The target was a type II toxin-antitoxin system RelE/ParE family toxin from Pseudomonadota.

Target sequence: MALQARVAARAANQVRKASEWWSVNRPSAANAIATDFGEAVSLLVEQPGIGAKYEGSRTVGVRRLFLSRVGYFIYYKAEDGFLHVLAFWHASRDHQPPL

Starting nanobody (VHH), numbered sequentially along the chain: EVQLVESGGGLVQPGGSLRLSCAASGRTSIIKISAWYRQAPGKGRELVAGITSGGTTAYADSVKGRFTISRDNAKNTLYLQMNSLRPEDTAVYYCVAFEKPSIDPNWTYVRVIDYWGQGTLVTVSS

Modelled complex:
């Protein structure tokens, strides 16, 4: 059975800001952030194990999935029938998200 | 409506290879994500491999390096190349398609609609 997706407020804000940037700076692919995020979450709620284990957090069980077109990671954790999206973070940033 | 028909299953020895195909018909333009699931005897269904409209592929840990998902958009056909097969890969393999996910305006909720094929049996046995 598919997990129920829950997106933390900070992660939702990060997705929204990335989407706004993309729509201005990449107008030929204005919807790429929304599309790639939504499609990736669709796979993650069915099989959260498809992302890589992430050991850089004190929070146990965190995984991340790289979205190759847009260059972002989705950081997430599966728990109690929920897929918790914890961060949406560009791979080129100098530091990891504060999880 | 979308219809999905799998083919290419069969009996194969450990270490062997198979290529599964899935032909999509009907309103195929609504399909954005395609995936392969499998169900082994006595177990639940699990996603094995997926491919997004943007070309991102993802694999379950148990098949990484051995299985490759691909698609031919001109033929509306999804493939799963399965190499180095093991007895634990024995399962019914399902082709699955997803419509464009619905995202709420605040980006806090994602809704998914899916379509399933009838499955093709893969048996890996000496």
């Amino acid at each position: 059975m598919a997990l129920q997706a829950r997106v933390a407020a900070r992660a939702a804000n990060q997705v929204r800001k990335a989407s706004e940037w993309w729509s201005v700076n990449r107008p030929s692919a204005a919807n790429a952030i929304a599309t790639d995020f939504g499609e990736a979450v669709s796979l993650l709620v069915e099989q959260p194990g498809i992302g890589a284990k992430y050991e850089g957090s004190r929070t146990v069980g965190v995984r991340r999935l790289f979205l190759s077109r847009v260059g972002y990671f989705i950081y997430y954790k599966a728990e109690d029938g929920f897929l918790h999206v914890l961060a949406f973070w560009h791979a080129s940033r100098d530091h990891q998200p504060p999880l | 409506e979308v219809q999905l028909v799998e083919s290419g299953g069969g009996l194969v020895q450990p270490g062997g290879s198979l290529r599964l195909s899935c032909a999509a018909s009907g309103r195929t333009s609504i399909i954005k994500i395609s995936a392969w699931y499998r169900q082994a005897p006595g177990k639940g269904r699990e996603l094995v491999a997926g491919i997004t409209s943007g070309g991102t592929t993802a694999y379950a840990d148990s098949v990484k390096g051995r299985f490759t998902i691909s698609r031919d958009n001109a033929k509306n056909t999804l493939y799963l190349q399965m190499n180095s097969l093991r007895p634990e890969d024995t399962a019914v393999y399902y082709c699955v398609a997803f419509e464009k996910p619905s995202i709420d305006p605040n980006w806090t909720y994602v809704r998914v609609i899916d379509y399933w094929g009838q499955g093709t049996l893969v048996t890996v046995s000496s």

All structures and effects on binding were computed with a model rather than measured.

Changing Ser53 to Arg in the binder's CDR2 gave a far poorer predicted binder, so the starting design remained the parent sequence. Ser53 had hydrogen-bonded to target Glu39 through both backbone and side chain. Arginine could in principle pair with glutamate, but this variant could not be placed reliably on the target.

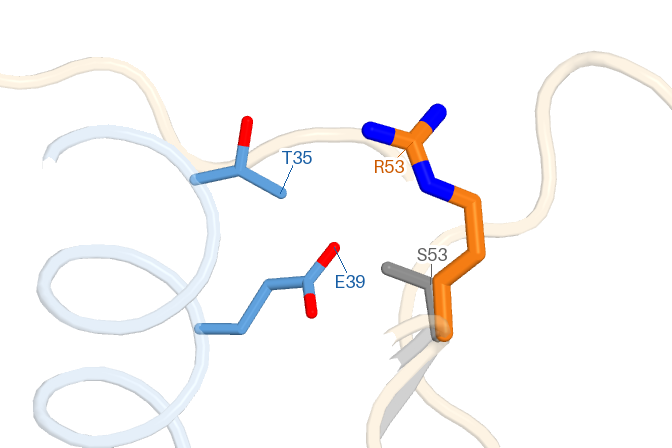
Ser53 to Arg near target Thr35 and Glu39, with the old side chain gray, the new one orange and target residues blue. Each close-up shows one of several predicted models, with close polar atoms joined by dashes; a bond that most other predictions lack is treated as absent in the text.

Thr108 to Trp, in CDR3, was predicted to destabilize the complex severely and was dropped. Threonine had only grazed target Ala5, Arg6 and Val7. No dependable binding mode emerged with tryptophan, perhaps because its large ring lacked room there.

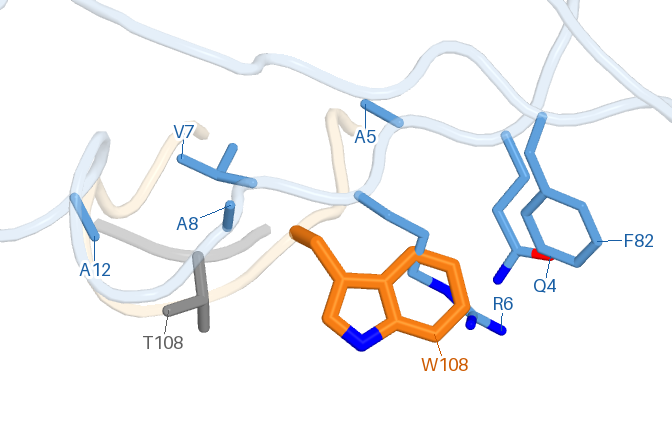
Thr108 to Trp, overlaid on the parent's pose, with target residues including Ala5, Arg6 and Val7.

Predicted affinity increased with Lys32 to Arg in CDR1, and this variant became the parent sequence. Both positively charged side chains made only marginal contact with target Glu39, so the local contacts did not explain the gain. Elsewhere, binder Trp107 picked up a contact with target Val7.

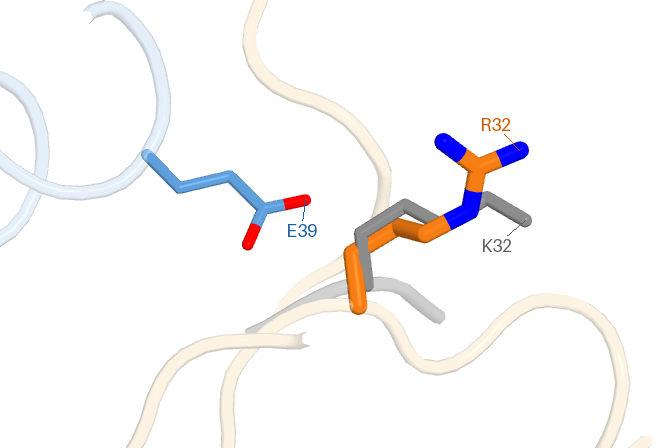
Lys32 to Arg beside target Glu39.

The CDR2 substitution Thr52 to Ile produced a much better predicted binder and was carried forward. Threonine had rested against target Glu39, whereas isoleucine also reached Asp36 and Leu43 on the same helix. The larger, nonpolar side chain probably covered this face more completely. Binder Thr56 also gained a hydrogen bond to target Ser68, and binder Lys64 no longer sat near the like charge of target Arg63.

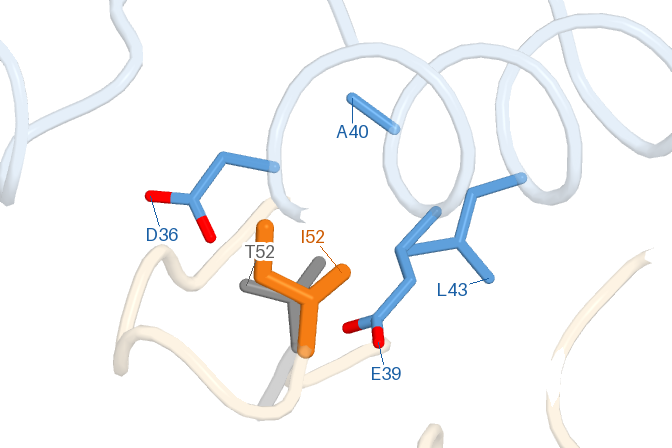
Thr52 to Ile with target Asp36, Glu39, Ala40 and Leu43.

With Gly54 to Arg in CDR2, predicted affinity fell sharply against the new parent sequence, and glycine was kept. It had lain at the edge of contact with target Asp36, Glu39 and Arg69. The variant's placement was uncertain, but added bulk and a positive charge near target Arg69 were plausible liabilities.

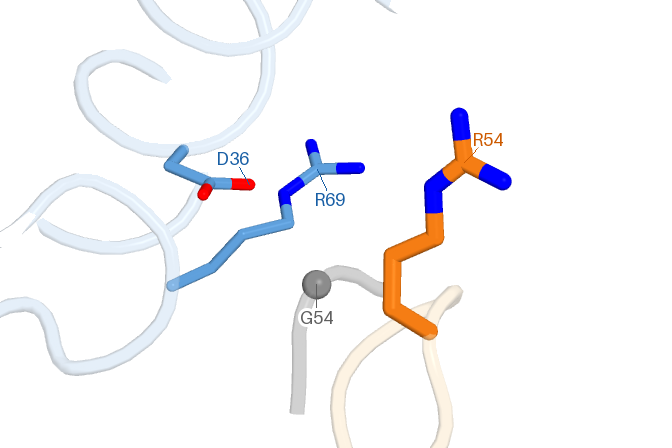
Gly54 to Arg near target Asp36 and Arg69.

Ser53 to Lys was predicted to destabilize the complex greatly and was set aside. As with arginine here, the model found no reliable arrangement. A long cationic side chain apparently could not stand in for serine's short hydrogen bond to target Glu39.

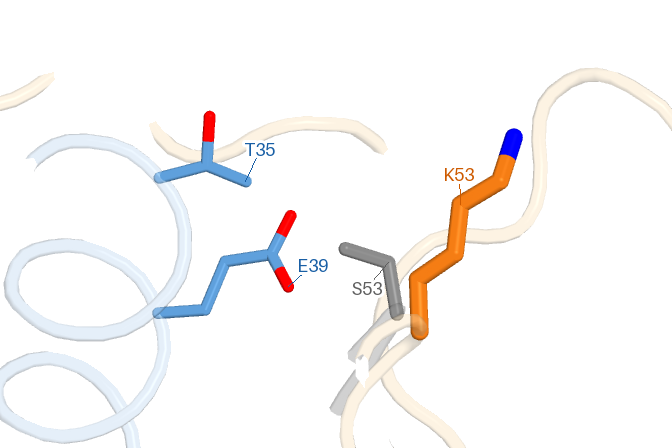
Ser53 to Lys with target Thr35 and Glu39.

In CDR3, Trp107 to Tyr made a poorer predicted binder and was not retained. Tryptophan had lain against target Val7, Val15 and Phe37, with a backbone-to-backbone hydrogen bond to Val7. Tyrosine still met Val7 and Phe37 and added Ala12, but lost Val15 and the hydrogen bond. The smaller ring seemed to fill this hydrophobic patch less well.

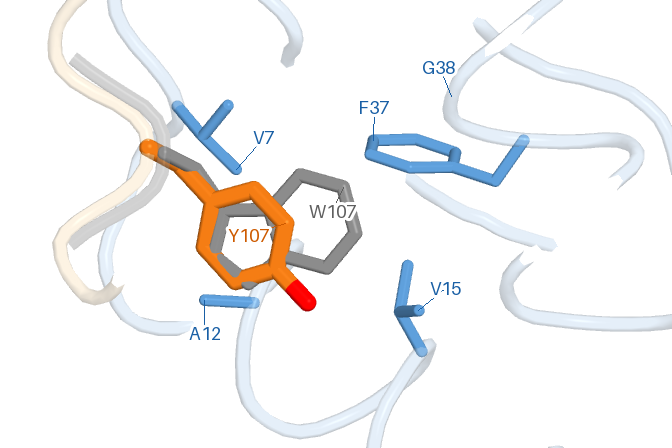
Trp107 to Tyr among target Val7, Ala12, Val15, Phe37 and Gly38.

Ala58 to Leu in CDR2 decreased predicted affinity, so alanine stayed. Leucine extended alanine's contact with target Ile50 to Leu43 and Leu65. Binder Lys64 gained hydrogen bonds to the backbone of target Ile50 and Gly51, but again approached Arg63. Meanwhile, binder Tyr37 lost its hydrogen bond to target Glu46, and binder Ile52 lost contact with target Leu43, suggesting that the extra bulk disturbed the surrounding fit.

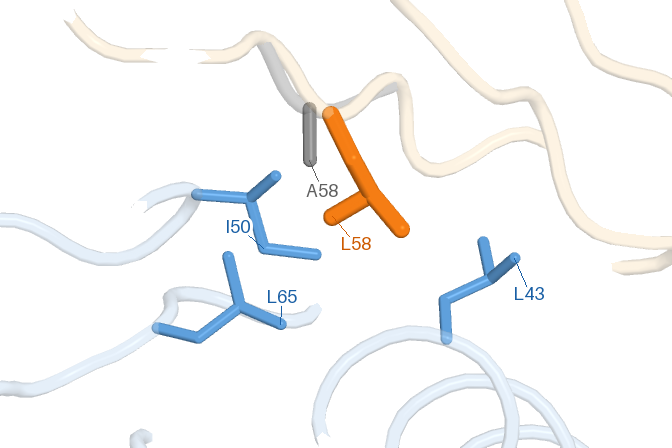
Ala58 to Leu with target Leu43, Ile50 and Leu65.

The variant carrying Pro101 to Leu in CDR3 was a poorer predicted binder and was discarded. Both residues sat against target Glu39, so the contacts offered no explanation. Proline's rigid ring may have helped to shape the loop.

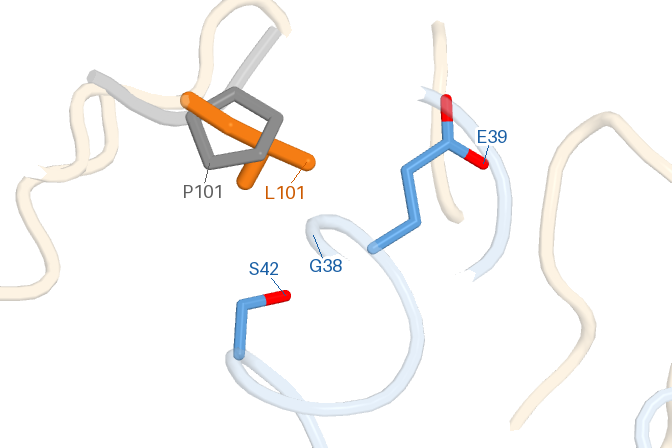
Pro101 to Leu beside target Gly38, Glu39 and Ser42.

A large decrease in predicted affinity followed Gly54 to Tyr, leaving the parent sequence unchanged. Tyrosine leaned on target Arg69, which glycine had only skimmed, and binder Pro101 gained contact with target Gly38. These additions did not account for the loss, though a bulky residue may have strained CDR2.

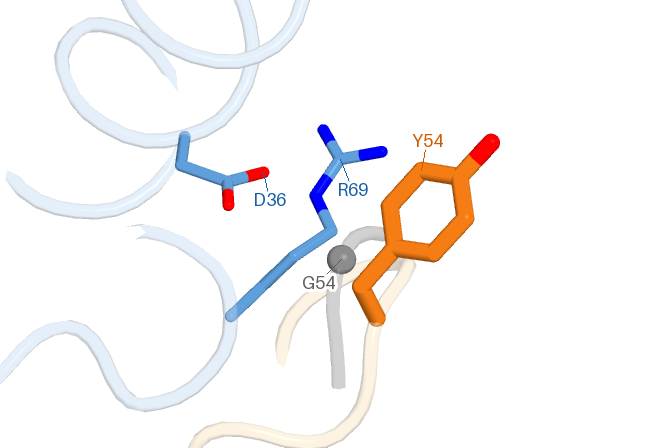
Gly54 to Tyr near target Asp36 and Arg69.

Ser53 to Leu yielded a much poorer predicted binder and was rejected. The backbone hydrogen bond to target Glu39 survived, but the side-chain bond disappeared, as did the bond from binder Thr56 to target Ser68. Together with the arginine and lysine variants, this pointed to a need for serine's small size, its hydroxyl or both.

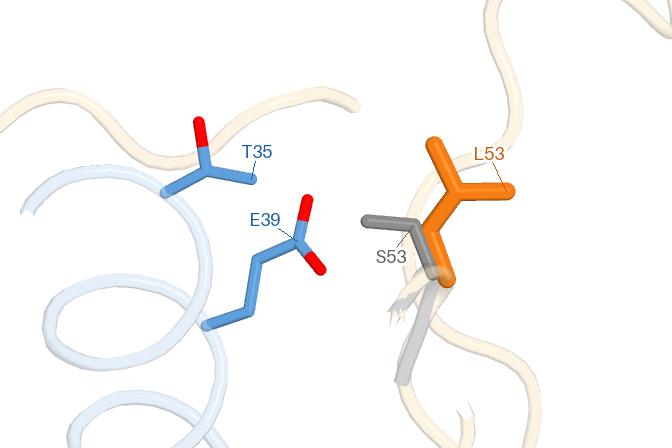
Ser53 to Leu with target Thr35 and Glu39.

Predicted affinity dropped steeply with Ile52 to Ser, and isoleucine was kept. It had spanned target Asp36, Glu39 and Leu43, while the serine variant had no trustworthy binding geometry. Both serine and threonine thus trailed isoleucine, consistent with a preference for more nonpolar surface here.

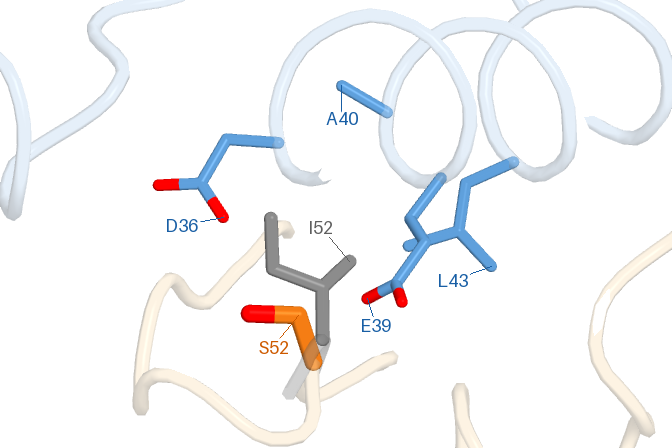
Ile52 to Ser, overlaid on the parent's pose, with target Asp36, Glu39, Ala40 and Leu43.

Changing the binder's Gly50 to Lys in CDR2 was predicted to destabilize the complex strongly, and the variant went no further. Glycine had just brushed target Leu43. With lysine the complex could not be modelled with confidence, possibly because a long, charged chain fitted badly beside that hydrophobic residue.

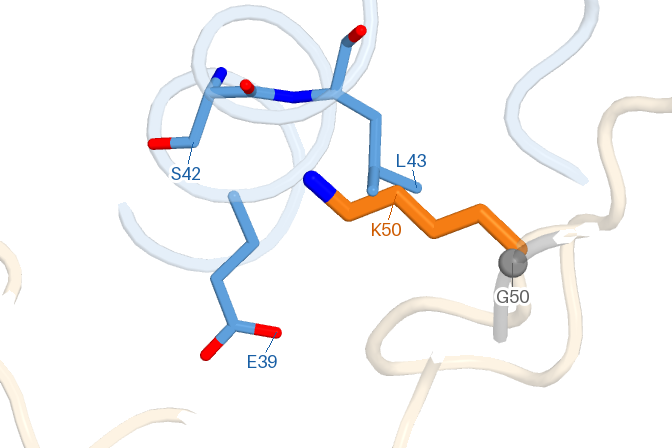
Gly50 to Lys, overlaid on the parent's pose, with target Glu39, Ser42 and Leu43.

Val112 to Pro in CDR3 was predicted to stabilize the complex and joined the parent sequence. Neither residue made more than slight contact with target Ser42. However, binder Pro101, Ile103 and Tyr109 gained contacts with target Gly38, Phe37 and Val41, respectively. Proline restricts the backbone and may have favored a loop shape that lay closer to the target helix.

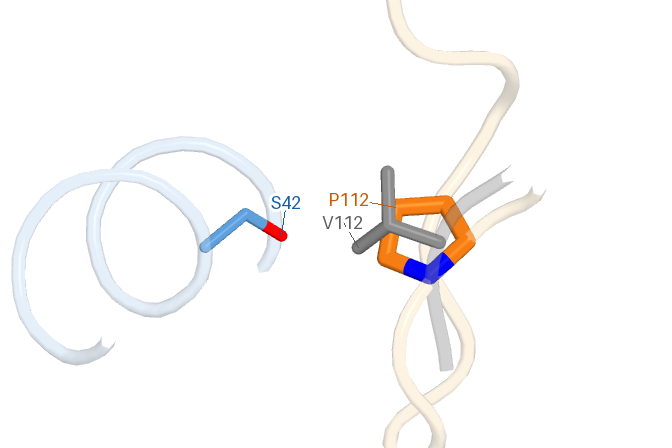
Val112 to Pro beside target Ser42.

Gly54 to Ala left predicted affinity essentially unchanged and was not adopted. Alanine made fuller contact with target Arg69, while binder Thr56 lost its contact with target Leu67. The position appeared to tolerate a methyl group, though not the bulk of arginine or tyrosine.

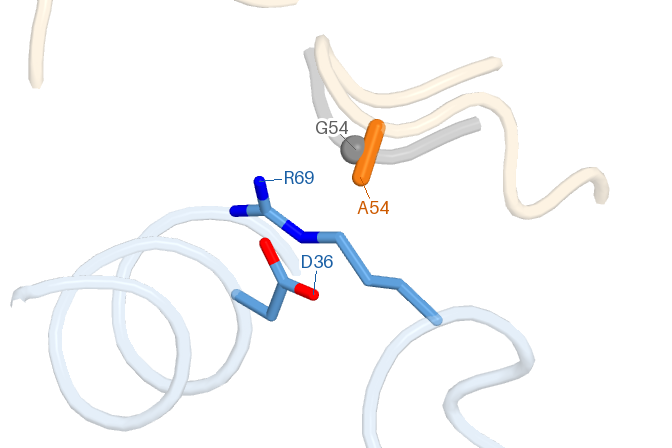
Gly54 to Ala near target Asp36 and Arg69.

Ala58 to Met gave a poorer predicted binder, and the parent sequence stood. Methionine reached target Ala40, Leu43 and Leu65 as well as Ile50, and binder Leu47 gained contact with target Leu43. Yet binder Ile52 lost target Leu43, and binder Tyr109 lost target Val41. Both larger residues tried at position 58 may therefore have competed with Ile52 for the same surface.

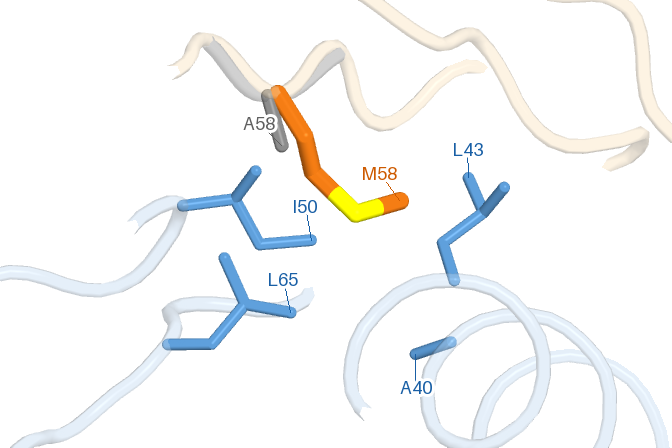
Ala58 to Met with target Ala40, Leu43, Ile50 and Leu65.

With Ile103 to Met in CDR3, the variant was about as good a predicted binder as the parent sequence, which was retained. Either side chain lay against target Phe37 and Val41, suggesting that this patch accepted both hydrophobic shapes. A new contact between binder Trp107 and target Arg16 brought no evident net benefit.

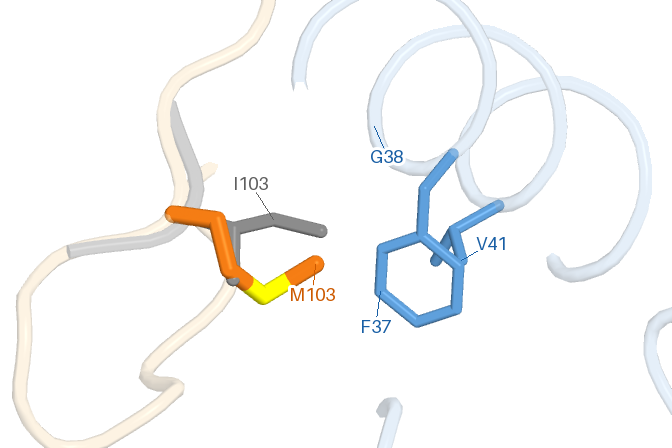
Ile103 to Met with target Phe37, Gly38 and Val41.

The best design overall combined Lys32 to Arg, Thr52 to Ile and Val112 to Pro. It was a far better predicted binder than the starting nanobody, and its interface was modelled with confidence.

Final sequence: EVQLVESGGGLVQPGGSLRLSCAASGRTSIIRISAWYRQAPGKGRELVAGIISGGTTAYADSVKGRFTISRDNAKNTLYLQMNSLRPEDTAVYYCVAFEKPSIDPNWTYVRPIDYWGQGTLVTVSS

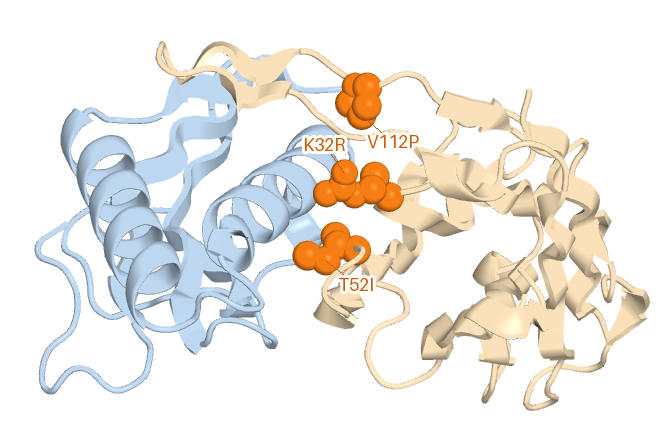
The whole final complex, with the target pale blue, the binder pale orange and the substituted side chains Arg32, Ile52 and Pro112 as orange spheres.

Taken together, the predictions favored a binder that covered the target helix from Asp36 to Glu46. In CDR2, this meant a nonpolar isoleucine at position 52 against target Asp36, Glu39 and Leu43, and a small, hydrogen-bonding serine at 53 for Glu39, with Thr56 bonded to target Ser68. In CDR3, they favored tryptophan at 107 on target Val7, Ala12, Val15 and Phe37, isoleucine or methionine at 103, and prolines at 101 and 112. Arginine was preferred to lysine at binder position 32, despite little direct contact.

Other modelled contacts came from positions that were never varied. Binder Ile33 and Tyr109 lay along the helix, binder Tyr37 and Arg111 engaged target Glu46, binder Leu47 met target Gln47, and binder Asp61 formed a salt bridge with target Arg63.

The predictions disfavored large side chains at the binder's small positions 50, 53, 54, 58 and 108, even where these added contacts or offered a complementary charge. They also argued against a smaller, polar residue at 52, tyrosine at 107 and leucine at 101.